# Antibody Fv design against a Bacillota Smr domain-containing protein

Target, an Smr domain-containing protein from Bacillota: MERSWQGIIVLDLHGKNAYQARIAVDAALRRADRGVYRLRVIHGHNRGTVLRDLLSTYAAHEKVLRVAQYNAGTTDLILREM

Starting Fv: VH: QVQLVQSGAEVKKPGASVKVSCKASGYTFLNYTMHWVRQAPGQGLEWMGRIDLLNGNKKYAPRLQDRVTMTRDTSTSTVYMELSSLRSEDTAVYYCARAPGAPGAGMDVWGQGTTVTVSS VL: DVVMTQSPLSLPVTLGQPASISCKSSQSLLNKYGTNHLNWFQQRPGQSPRRLIYKNSTLDSGVPDRFSGSGSGTDFTLKISRVEAEDVGVYYCMQTKHYPQTFGQGTRLEIK

Computed backbone of the complex, before any changes:
């Protein structure tokens, strides 16, 4: 699920495995236009670290400036600094 | 904690094949690509190809494409590289190295290397 | 293939002094989002390569901040602000934008 407010796209990955999560995150990054500063990804922490670890690999993504842990269950992909 | 452990050194005759293994641990195997890079004695690094571990897609360096095969076994978190029709110039240290799955990502963790010697 | 040309190929440096390594690409490594697909690796004697820098200017985890990368497009520089004994080794640039991916020929850094 994808939502956008004030230059932030919120993406909820609850219930997704790593394969589904990569597809969803990549799709959200493709759709992020110039007005989007970050992708806030809700992934939880009760089912181990698989999704958190996947999101950390996005530091290498061509549209991502850096990856920041917002909290234990949420990771931000920073696309532009404000 | 993140570790890539490769199989041991090999000595081969020209015309033979070699298959090198690379076992991953300490991270989510399927989230990455695995690259293979070789280094002839006293020489620089040569990219051989990669395999996306989530979907199995492969890309090989064009000058090796007819001789190299990369496969994965997700149940053992192991990647294999096989090089056929060996020649003396294939003598090198062979490295596996993981990279994030994003296009253009570079290799962030390297195995210890496997020495392959091809001699008659 | 994209040719990556490093200079110098041999770099003797006095401990505590700066070092600078050039890497030039035969094609631009800058993508449409402003990302340069240029990486720097260090290979200490007898060891596997270790990534120092990705996306031209982002330090990998655990890499000392005396290392920095700069440049864009076709011209890139790795700098070591103050060389230490542990920095001895061969440094490679690598482009990952174009197929096949290619390395520079390496720069051997040694203490004189």
């Amino acid at each position: 699920m994808e939502r956008s407010w004030q230059g932030i796209i919120v993406l909820d990955l609850h219930g997704k495995n790593a394969y589904q999560a990569r597809i969803a995150v990549d799709a959200a990054l493709r759709r992020a236009d110039r007005g989007v500063y970050r992708l806030r990804v809700i992934h939880g922490h009760n089912r181990g670290t698989v999704l958190r670890d996947l999101l950390s690999t996005y530091a290498a993504h061509e549209k991502v400036l850096r990856v920041a842990q917002y909290n234990a269950g949420t990771t931000d992909l920073i696309l532009r600094e404000m | 904690q993140v570790q890539l452990v490769q199989s041991g050194a090999e000595v081969k005759k020209p015309g033979a094949s070699v298959k090198v293994s690379c076992k991953a641990s300490g991270y989510t195997f399927l989230n990455y690509t695995m690259h293979w890079v070789r280094q002839a004695p006293g020489q620089g690094l040569e990219w051989m190809g990669r395999i996306d571990l989530l979907n199995g897609n492969k890309k090989y360096a064009p000058r090796l494409q007819d001789r190299v095969t990369m496969t994965r076994d997700t149940s053992t978190s192991t990647v294999y590289m096989e090089l056929s029709s060996l020649r003396s110039e294939d003598t090198a240290v062979y490295y596996c190295a993981r990279a994030p799955g994003a296009p253009g990502a570079g290799m962030d963790v390297w195995g210890q290397g496997t020495t392959v010697t091809v001699s008659s | 293939d994209v040719v990556m040309t490093q200079s110098p190929l041999s770099l003797p440096v006095t401990l505590g002094q700066p070092a600078s390594i050039s890497c030039k690409s035969s094609q631009s490594l800058l993508n449409k989002y402003g990302t340069n697909h240029l990486n720097w690796f260090q290979q200490r004697p007898g060891q596997s390569p270790r990534r120092l820098i990705y996306k031209n200017s982002t330090l990998d985890s655990g890499v000392p901040d005396r290392f920095s990368g700069s440049g864009s497009g076709t011209d890139f520089t790795l700098k070591i602000s103050r060389v230490e004994a542990e920095d001895v080794g061969v440094y490679y640039c690598m482009q990952t934008k174009h197929y096949p991916q290619t390395f520079g020929q390496g720069t051997r850094l040694e203490i004189k």

Binder residues are labelled VH or VL, and numbering is sequential along each chain. The site on the target combines helical residues, including Tyr19, Arg22, Val50, Leu54 and Thr57 to Ala60, with a loop from His61 to Val64. VH mainly covers the helices, where VH Asp52 forms a salt bridge with target Arg22. VL faces the loop, hydrogen bonding to its backbone and to target Glu62.

All structures and outcomes here are computational predictions of the interface, not measurements. Each mutant is built on the best design so far, the current lead, and compared with it.

## The Arg22 helix and the Glu62 loop

The first mutant combines VH p.Leu54Trp with VL p.Asn31Tyr and p.Tyr33Asp, and ranks far worse. In the starting design, VH Leu54 rests against target Tyr19 and Arg22, VL Asn31 hydrogen bonds to target Glu62, and VL Tyr33 lies against target Glu62 and Lys63. The mutant cannot be placed reliably. Crowding by the larger rings and repulsion between the new aspartate and target Glu62 are both plausible causes.

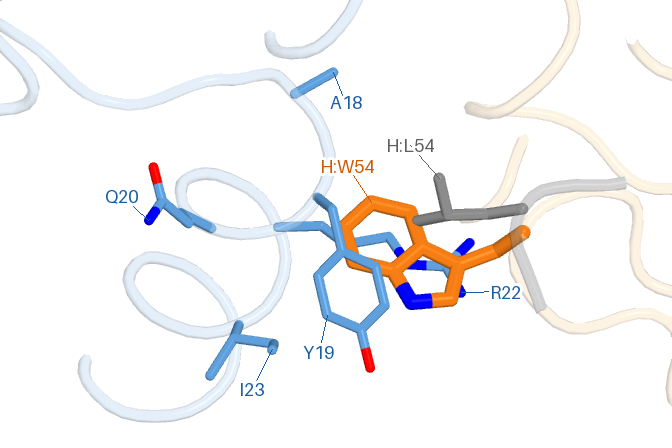
VH p.Leu54Trp overlaid on the earlier pose, with the old side chain gray, the new one orange, and target Ala18, Tyr19, Gln20, Arg22 and Ile23 blue. Each close-up shows one of several predicted models, with close polar atoms joined by dashes; the discussion ignores those that don't recur across predictions.

VL p.Lys55Leu, on its own, is predicted to be deleterious. The lysine hydrogen bonds to the backbone of target Ala59, His61 and Val64 and touches target Ala60. Leucine's side chain cannot donate hydrogen bonds, and the model finds no convincing binding mode, suggesting that the lysine's amino group anchors VL where the helix runs into the loop.

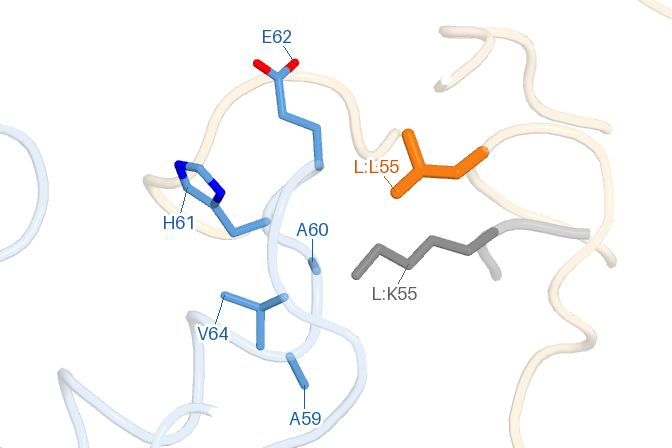
VL p.Lys55Leu beside target Ala59, Ala60, His61, Glu62 and Val64.

VH p.Leu54Tyr with VL p.Asn31Val and p.Thr35His underperforms in silico. This mutant replaces the leucine lying on target Tyr19 and Arg22, the asparagine bonded to target Glu62, and the threonine bonded to that glutamate's backbone. Its pose is uncertain, so disruption of the polar grip on the loop is only an inference. The starting design remains the current lead.

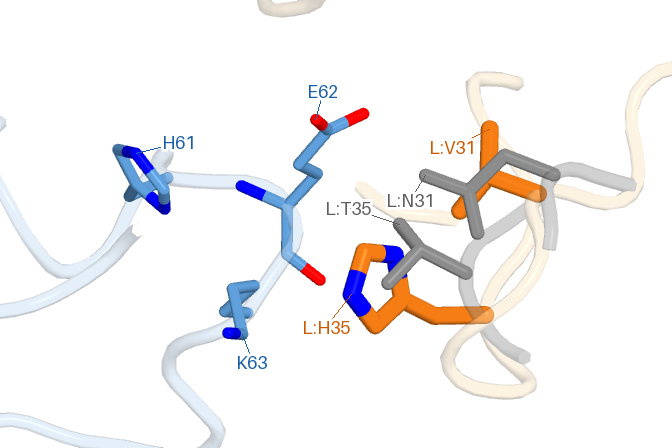
VL p.Thr35His and p.Asn31Val overlaid on the earlier pose, near target His61, Glu62 and Lys63.

## The Thr57 to His61 patch and its flanks

VH p.Ala102Pro ranks better and becomes the current lead. The alanine, in CDR-H3, contacts only target His61, whereas proline also reaches target Thr57 and Tyr58. Nearby, VL His37 settles against target Glu62. The proline ring probably fills this patch more fully, and it may also stiffen the CDR.

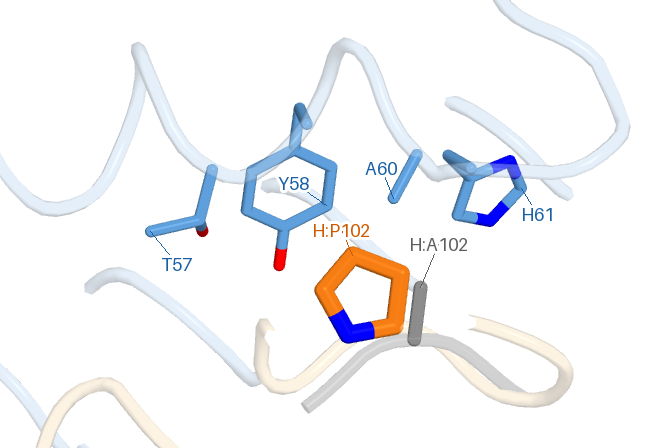
VH p.Ala102Pro with target Thr57, Tyr58, Ala60 and His61.

Combining VH p.Asn55Asp and p.Met107Pro with VL p.Thr58Ile is predicted to be neutral. VH Asn55 only grazes target Tyr19 and Arg22, while aspartate packs against the tyrosine and forms a salt bridge with the arginine. The other mutated positions have no lasting target contact before or after. Further contacts appear at target Ala18 and Glu62, so the contacts do not explain the unchanged rank. These mutations are not kept.

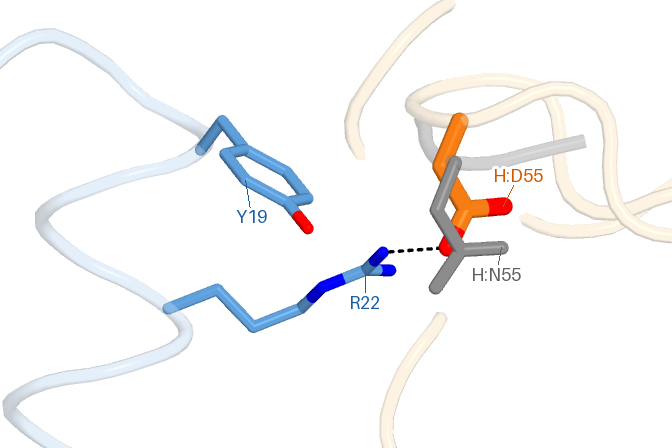
VH p.Asn55Asp next to target Tyr19 and Arg22.

VH p.Gly101Asp with VL p.His37Lys and p.Lys55Leu gives a large predicted loss. In the current lead, VH Gly101 brushes target Arg22 and Thr57, and VL His37 lies against target Glu62. No dependable pose emerges for the mutant. Removing the backbone hydrogen bonds of VL Lys55 probably contributes, since that mutation also ranks worse alone, but the effects of the other two cannot be separated.

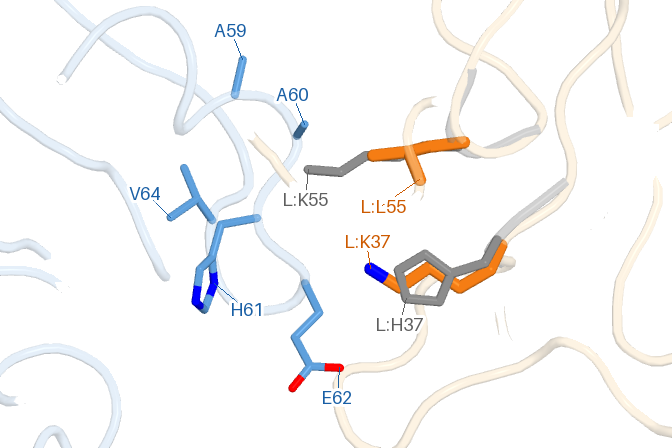
VL p.Lys55Leu and p.His37Lys overlaid on the earlier pose, with target Ala59 to Glu62 and Val64.

## CDR-L1 at Glu62 and CDR-H1 at Val50

VL p.Asn31Ser is predicted to be beneficial and joins VH Pro102 in the current lead. The asparagine's hydrogen bond to target Glu62 gives way to simple packing by serine, and VL His37 loses its packing there. Across the interface, VH Thr28 regains contact with target Val50, and VH Asn31 hydrogen bonds to that valine's backbone. The local contacts do not explain the gain, though a smaller side chain may let the whole Fv sit more favorably.

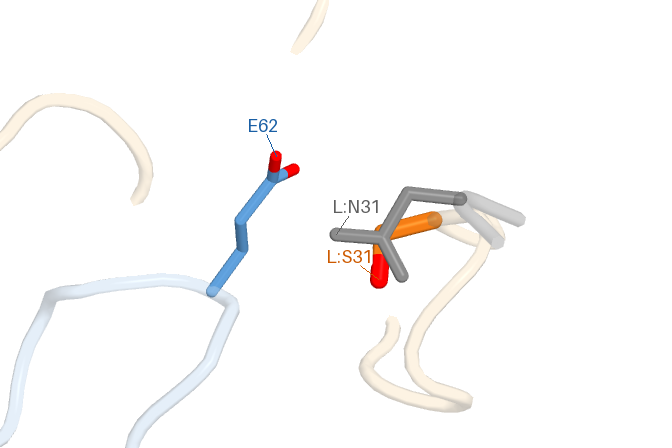
VL p.Asn31Ser beside target Glu62.

A mutant carrying VH p.Asn31Asp, p.Thr33Ser and p.Pro102Ala ranks far worse. Beforehand, VH Asn31 bonds to the backbone of target Val50 and touches target Leu54, VH Thr33 has no persistent contact, and VH Pro102 covers target Thr57, Tyr58, Ala60 and His61. The new contacts cannot be modelled with confidence. Reverting the proline removes a favorable mutation, and aspartate lacks asparagine's hydrogen bond donor, so either could contribute.

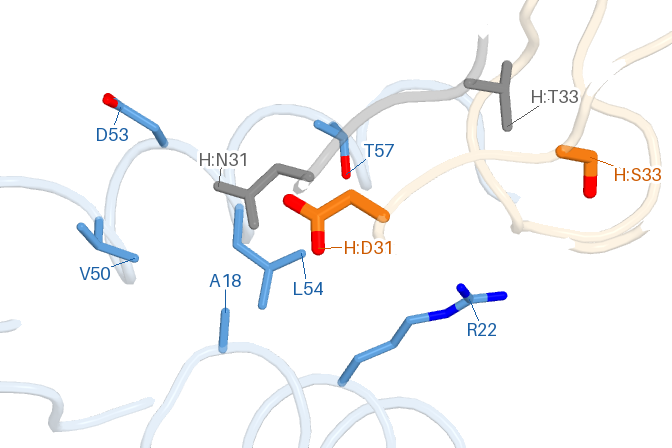
VH p.Asn31Asp and p.Thr33Ser with target Ala18, Arg22, Val50, Asp53, Leu54 and Thr57.

## CDR-H3 around Tyr58 and Ala60

VH p.Ala105Gly leaves the ranking essentially unchanged and is not adopted. The alanine packs against target Ala60, which glycine hardly reaches, and VH Pro102 also loses its contact with that residue. The methyl group at VH position 105 therefore appears dispensable.

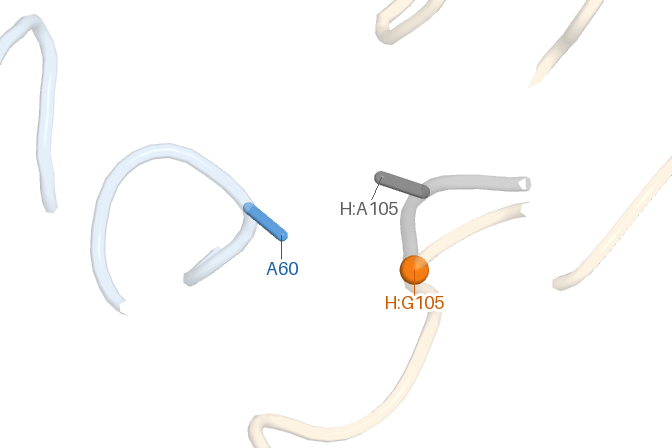
VH p.Ala105Gly near target Ala60.

VH p.Gly101His and p.Pro102Leu, together with VL p.Thr35Val, are predicted to be neutral. Histidine packs against target Arg22 and Tyr58, where glycine offers little. Leucine keeps the proline's contacts with target Tyr58, Ala60 and His61 but misses Thr57, and valine exchanges a hydrogen bond to the backbone of target Glu62 for packing. Gains and losses may cancel, and the current lead stands.

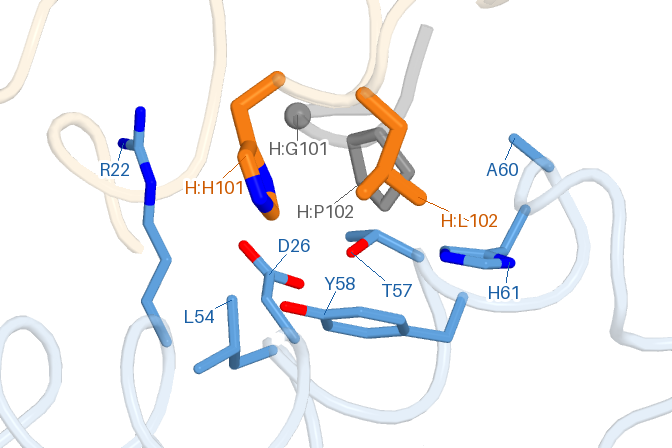
VH p.Pro102Leu and p.Gly101His among target Arg22, Thr57, Tyr58, Ala60 and His61.

The combination of VH p.Asn31Thr, p.Asp52Gln and p.Pro102Tyr is expected to hurt. Threonine still touches target Leu54 but lacks the hydrogen bond to target Val50, and uncharged glutamine gives up the salt bridge to target Arg22. Tyrosine retains the proline's packing and adds hydrogen bonds to the backbone of target Thr57, Ala60 and His61, although VH Pro100 and Ala105 come away from target Ala60. The lost interactions, perhaps especially the salt bridge, seem to outweigh the new ones.

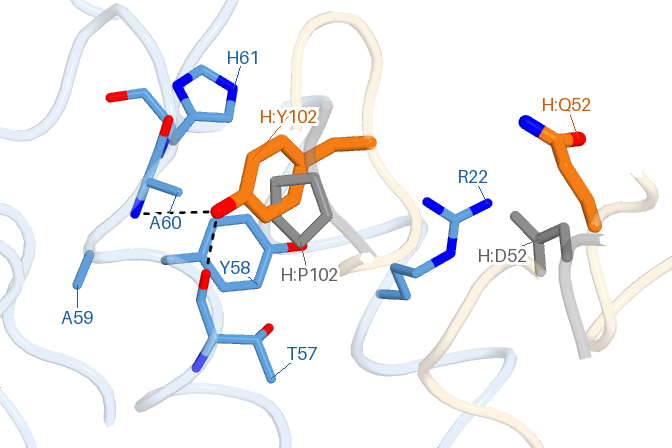
VH p.Pro102Tyr and p.Asp52Gln with target Arg22 and Thr57 to His61.

## The Tyr19 and Arg22 face and the VL edge

VH p.Asn31Phe and p.Asn55Asp with VL p.His37Asn rank about level with the current lead and are set aside. Phenylalanine spreads over target Ala18, Val50, Asp53 and Leu54 at the cost of the hydrogen bond to Val50. Aspartate again pairs with target Arg22, and VL Asn37 turns a marginal contact with target Glu62 into a hydrogen bond. Meanwhile, VH Thr28 leaves target Val50 and VH Pro102 leaves target Ala60, which may offset these additions.

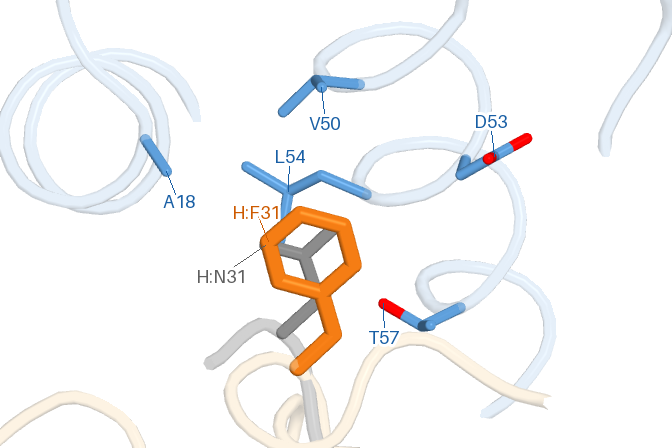
VH p.Asn31Phe with target Ala18, Val50, Asp53, Leu54 and Thr57.

VH p.Asn55Thr and p.Gly101Ser with VL p.Tyr54Met outperform the current lead in silico, and all three are carried forward. Each replaces a residue that only skims the target. VH Thr55 now rests on target Tyr19, VH Ser101 on target Arg22, and the framework residue VL Met54 on target Ala59 and Ala60. Threonine's methyl group suits an aromatic neighbor, and flexible methionine may fit the alanines better than a rigid ring, but no single mutation can be credited.

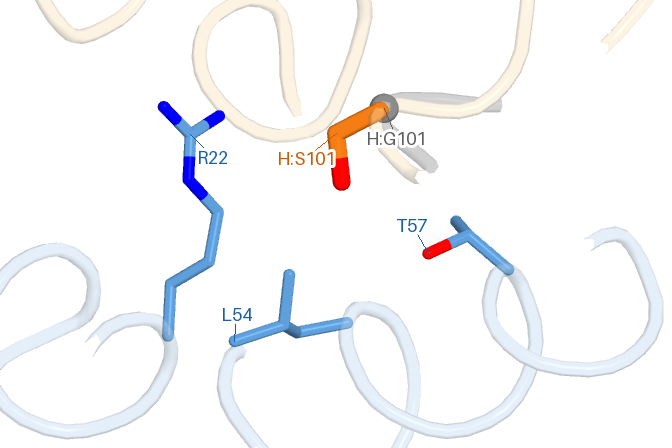
VH p.Gly101Ser near target Arg22, Leu54 and Thr57.

## CDR-L1 and CDR-H3 at the helix-to-loop junction

VL p.His37Tyr produces no clear predicted change, so the current lead keeps its histidine. In this background, the histidine both hydrogen bonds to target Glu62 and packs against it. Tyrosine does the same, suggesting that either polar ring can fill the role.

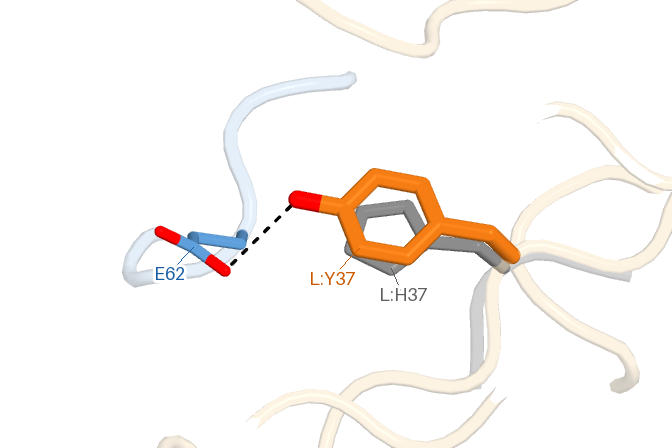
VL p.His37Tyr beside target Glu62.

VH p.Pro102Asn and p.Pro103Ala with VL p.Tyr33Asn give a predicted loss. VH Asn102 abandons the proline's packing on target Thr57, Tyr58 and His61, instead touching target Arg22 and Asp26 and hydrogen bonding to Tyr58. VH Ala103 makes firmer contact with target Ala60, while VL Asn33 keeps the tyrosine's contacts and adds a hydrogen bond to target Glu62. These additions apparently fail to replace the central nonpolar packing, and removing both prolines may loosen CDR-H3.

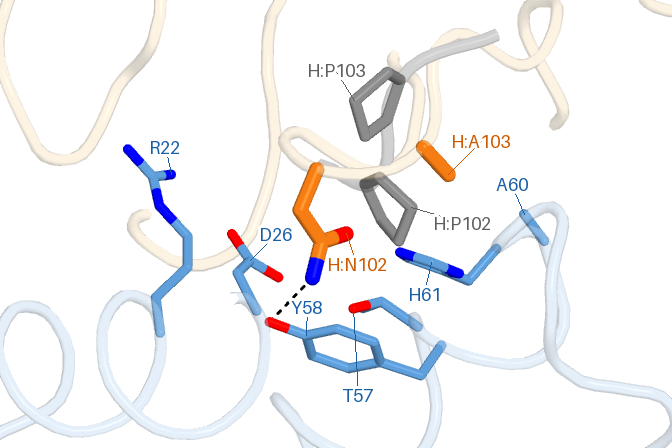
VH p.Pro102Asn and p.Pro103Ala with target Arg22, Asp26, Thr57, Tyr58, Ala60 and His61.

VH p.Gly104Ala and p.Ala105Gly with VL p.His37Tyr are expected to help, and this mutant becomes the current lead. Where VH Gly104 has no stable contact, alanine forms a backbone-to-backbone hydrogen bond with target Ala60. Contacts at the other two positions are unchanged, while VH Ser101 gains a hydrogen bond to target Arg22 and VL Ser31 to target Glu62. VH p.Ala105Gly (on an earlier lead) and VL p.His37Tyr are each neutral alone. That points to VH p.Gly104Ala reshaping CDR-H3, although it may need the neighboring glycine to do so.

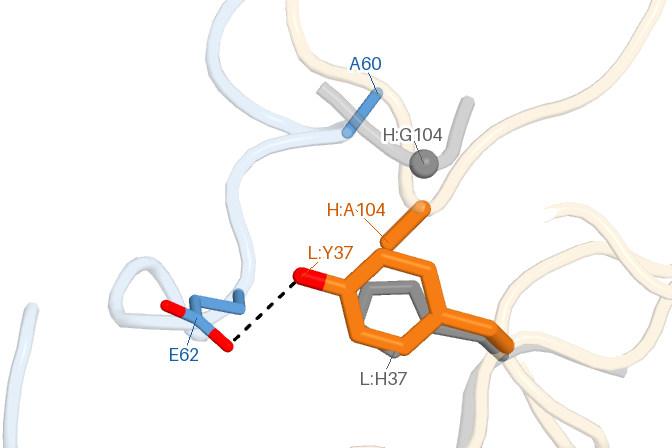
VL p.His37Tyr and VH p.Gly104Ala with target Ala60 and Glu62.

## The whole interface

The best design ranks far better than the start, and its interface is modelled with confidence. It carries VH p.Asn55Thr, p.Gly101Ser, p.Ala102Pro, p.Gly104Ala and p.Ala105Gly, plus VL p.Asn31Ser, p.His37Tyr and p.Tyr54Met.

Best Fv: VH: QVQLVQSGAEVKKPGASVKVSCKASGYTFLNYTMHWVRQAPGQGLEWMGRIDLLTGNKKYAPRLQDRVTMTRDTSTSTVYMELSSLRSEDTAVYYCARAPSPPAGGMDVWGQGTTVTVSS VL: DVVMTQSPLSLPVTLGQPASISCKSSQSLLSKYGTNYLNWFQQRPGQSPRRLIMKNSTLDSGVPDRFSGSGSGTDFTLKISRVEAEDVGVYYCMQTKHYPQTFGQGTRLEIK

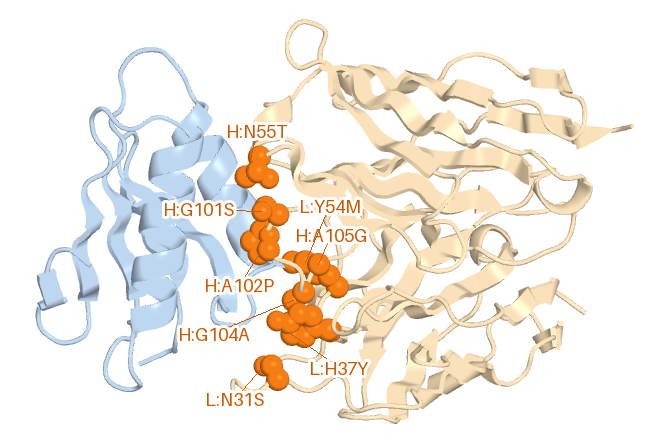
The whole final complex, with the target pale blue, the binder pale orange, and side chains that differ from the start as orange spheres.

At the target loop, the predictions favor hydrogen bond donors: VL Lys55 for the backbone, and small polar VL Ser31 and Thr35 around target Glu62, with histidine or tyrosine at VL position 37. In the center, they favor a nonpolar side chain at VH position 102, with proline best supported, alongside the backbone hydrogen bond from VH Ala104 and packing by VL Met54. On the helices, the preferred arrangement keeps VH Asp52 paired with target Arg22, surrounds that pair with modestly sized VH Leu54, Thr55 and Ser101, and retains VH Asn31 at target Val50.

The clearest change to avoid is leucine in place of VL Lys55. Aromatic residues at VH position 54, tyrosine or valine at VL position 31, asparagine or tyrosine at VH position 102, and loss of VH Asp52 or VL Tyr33 are also suspect, though tested only in combinations. Extra contacts alone do not ensure a predicted gain, as both mutants with a salt bridge from VH Asp55 show.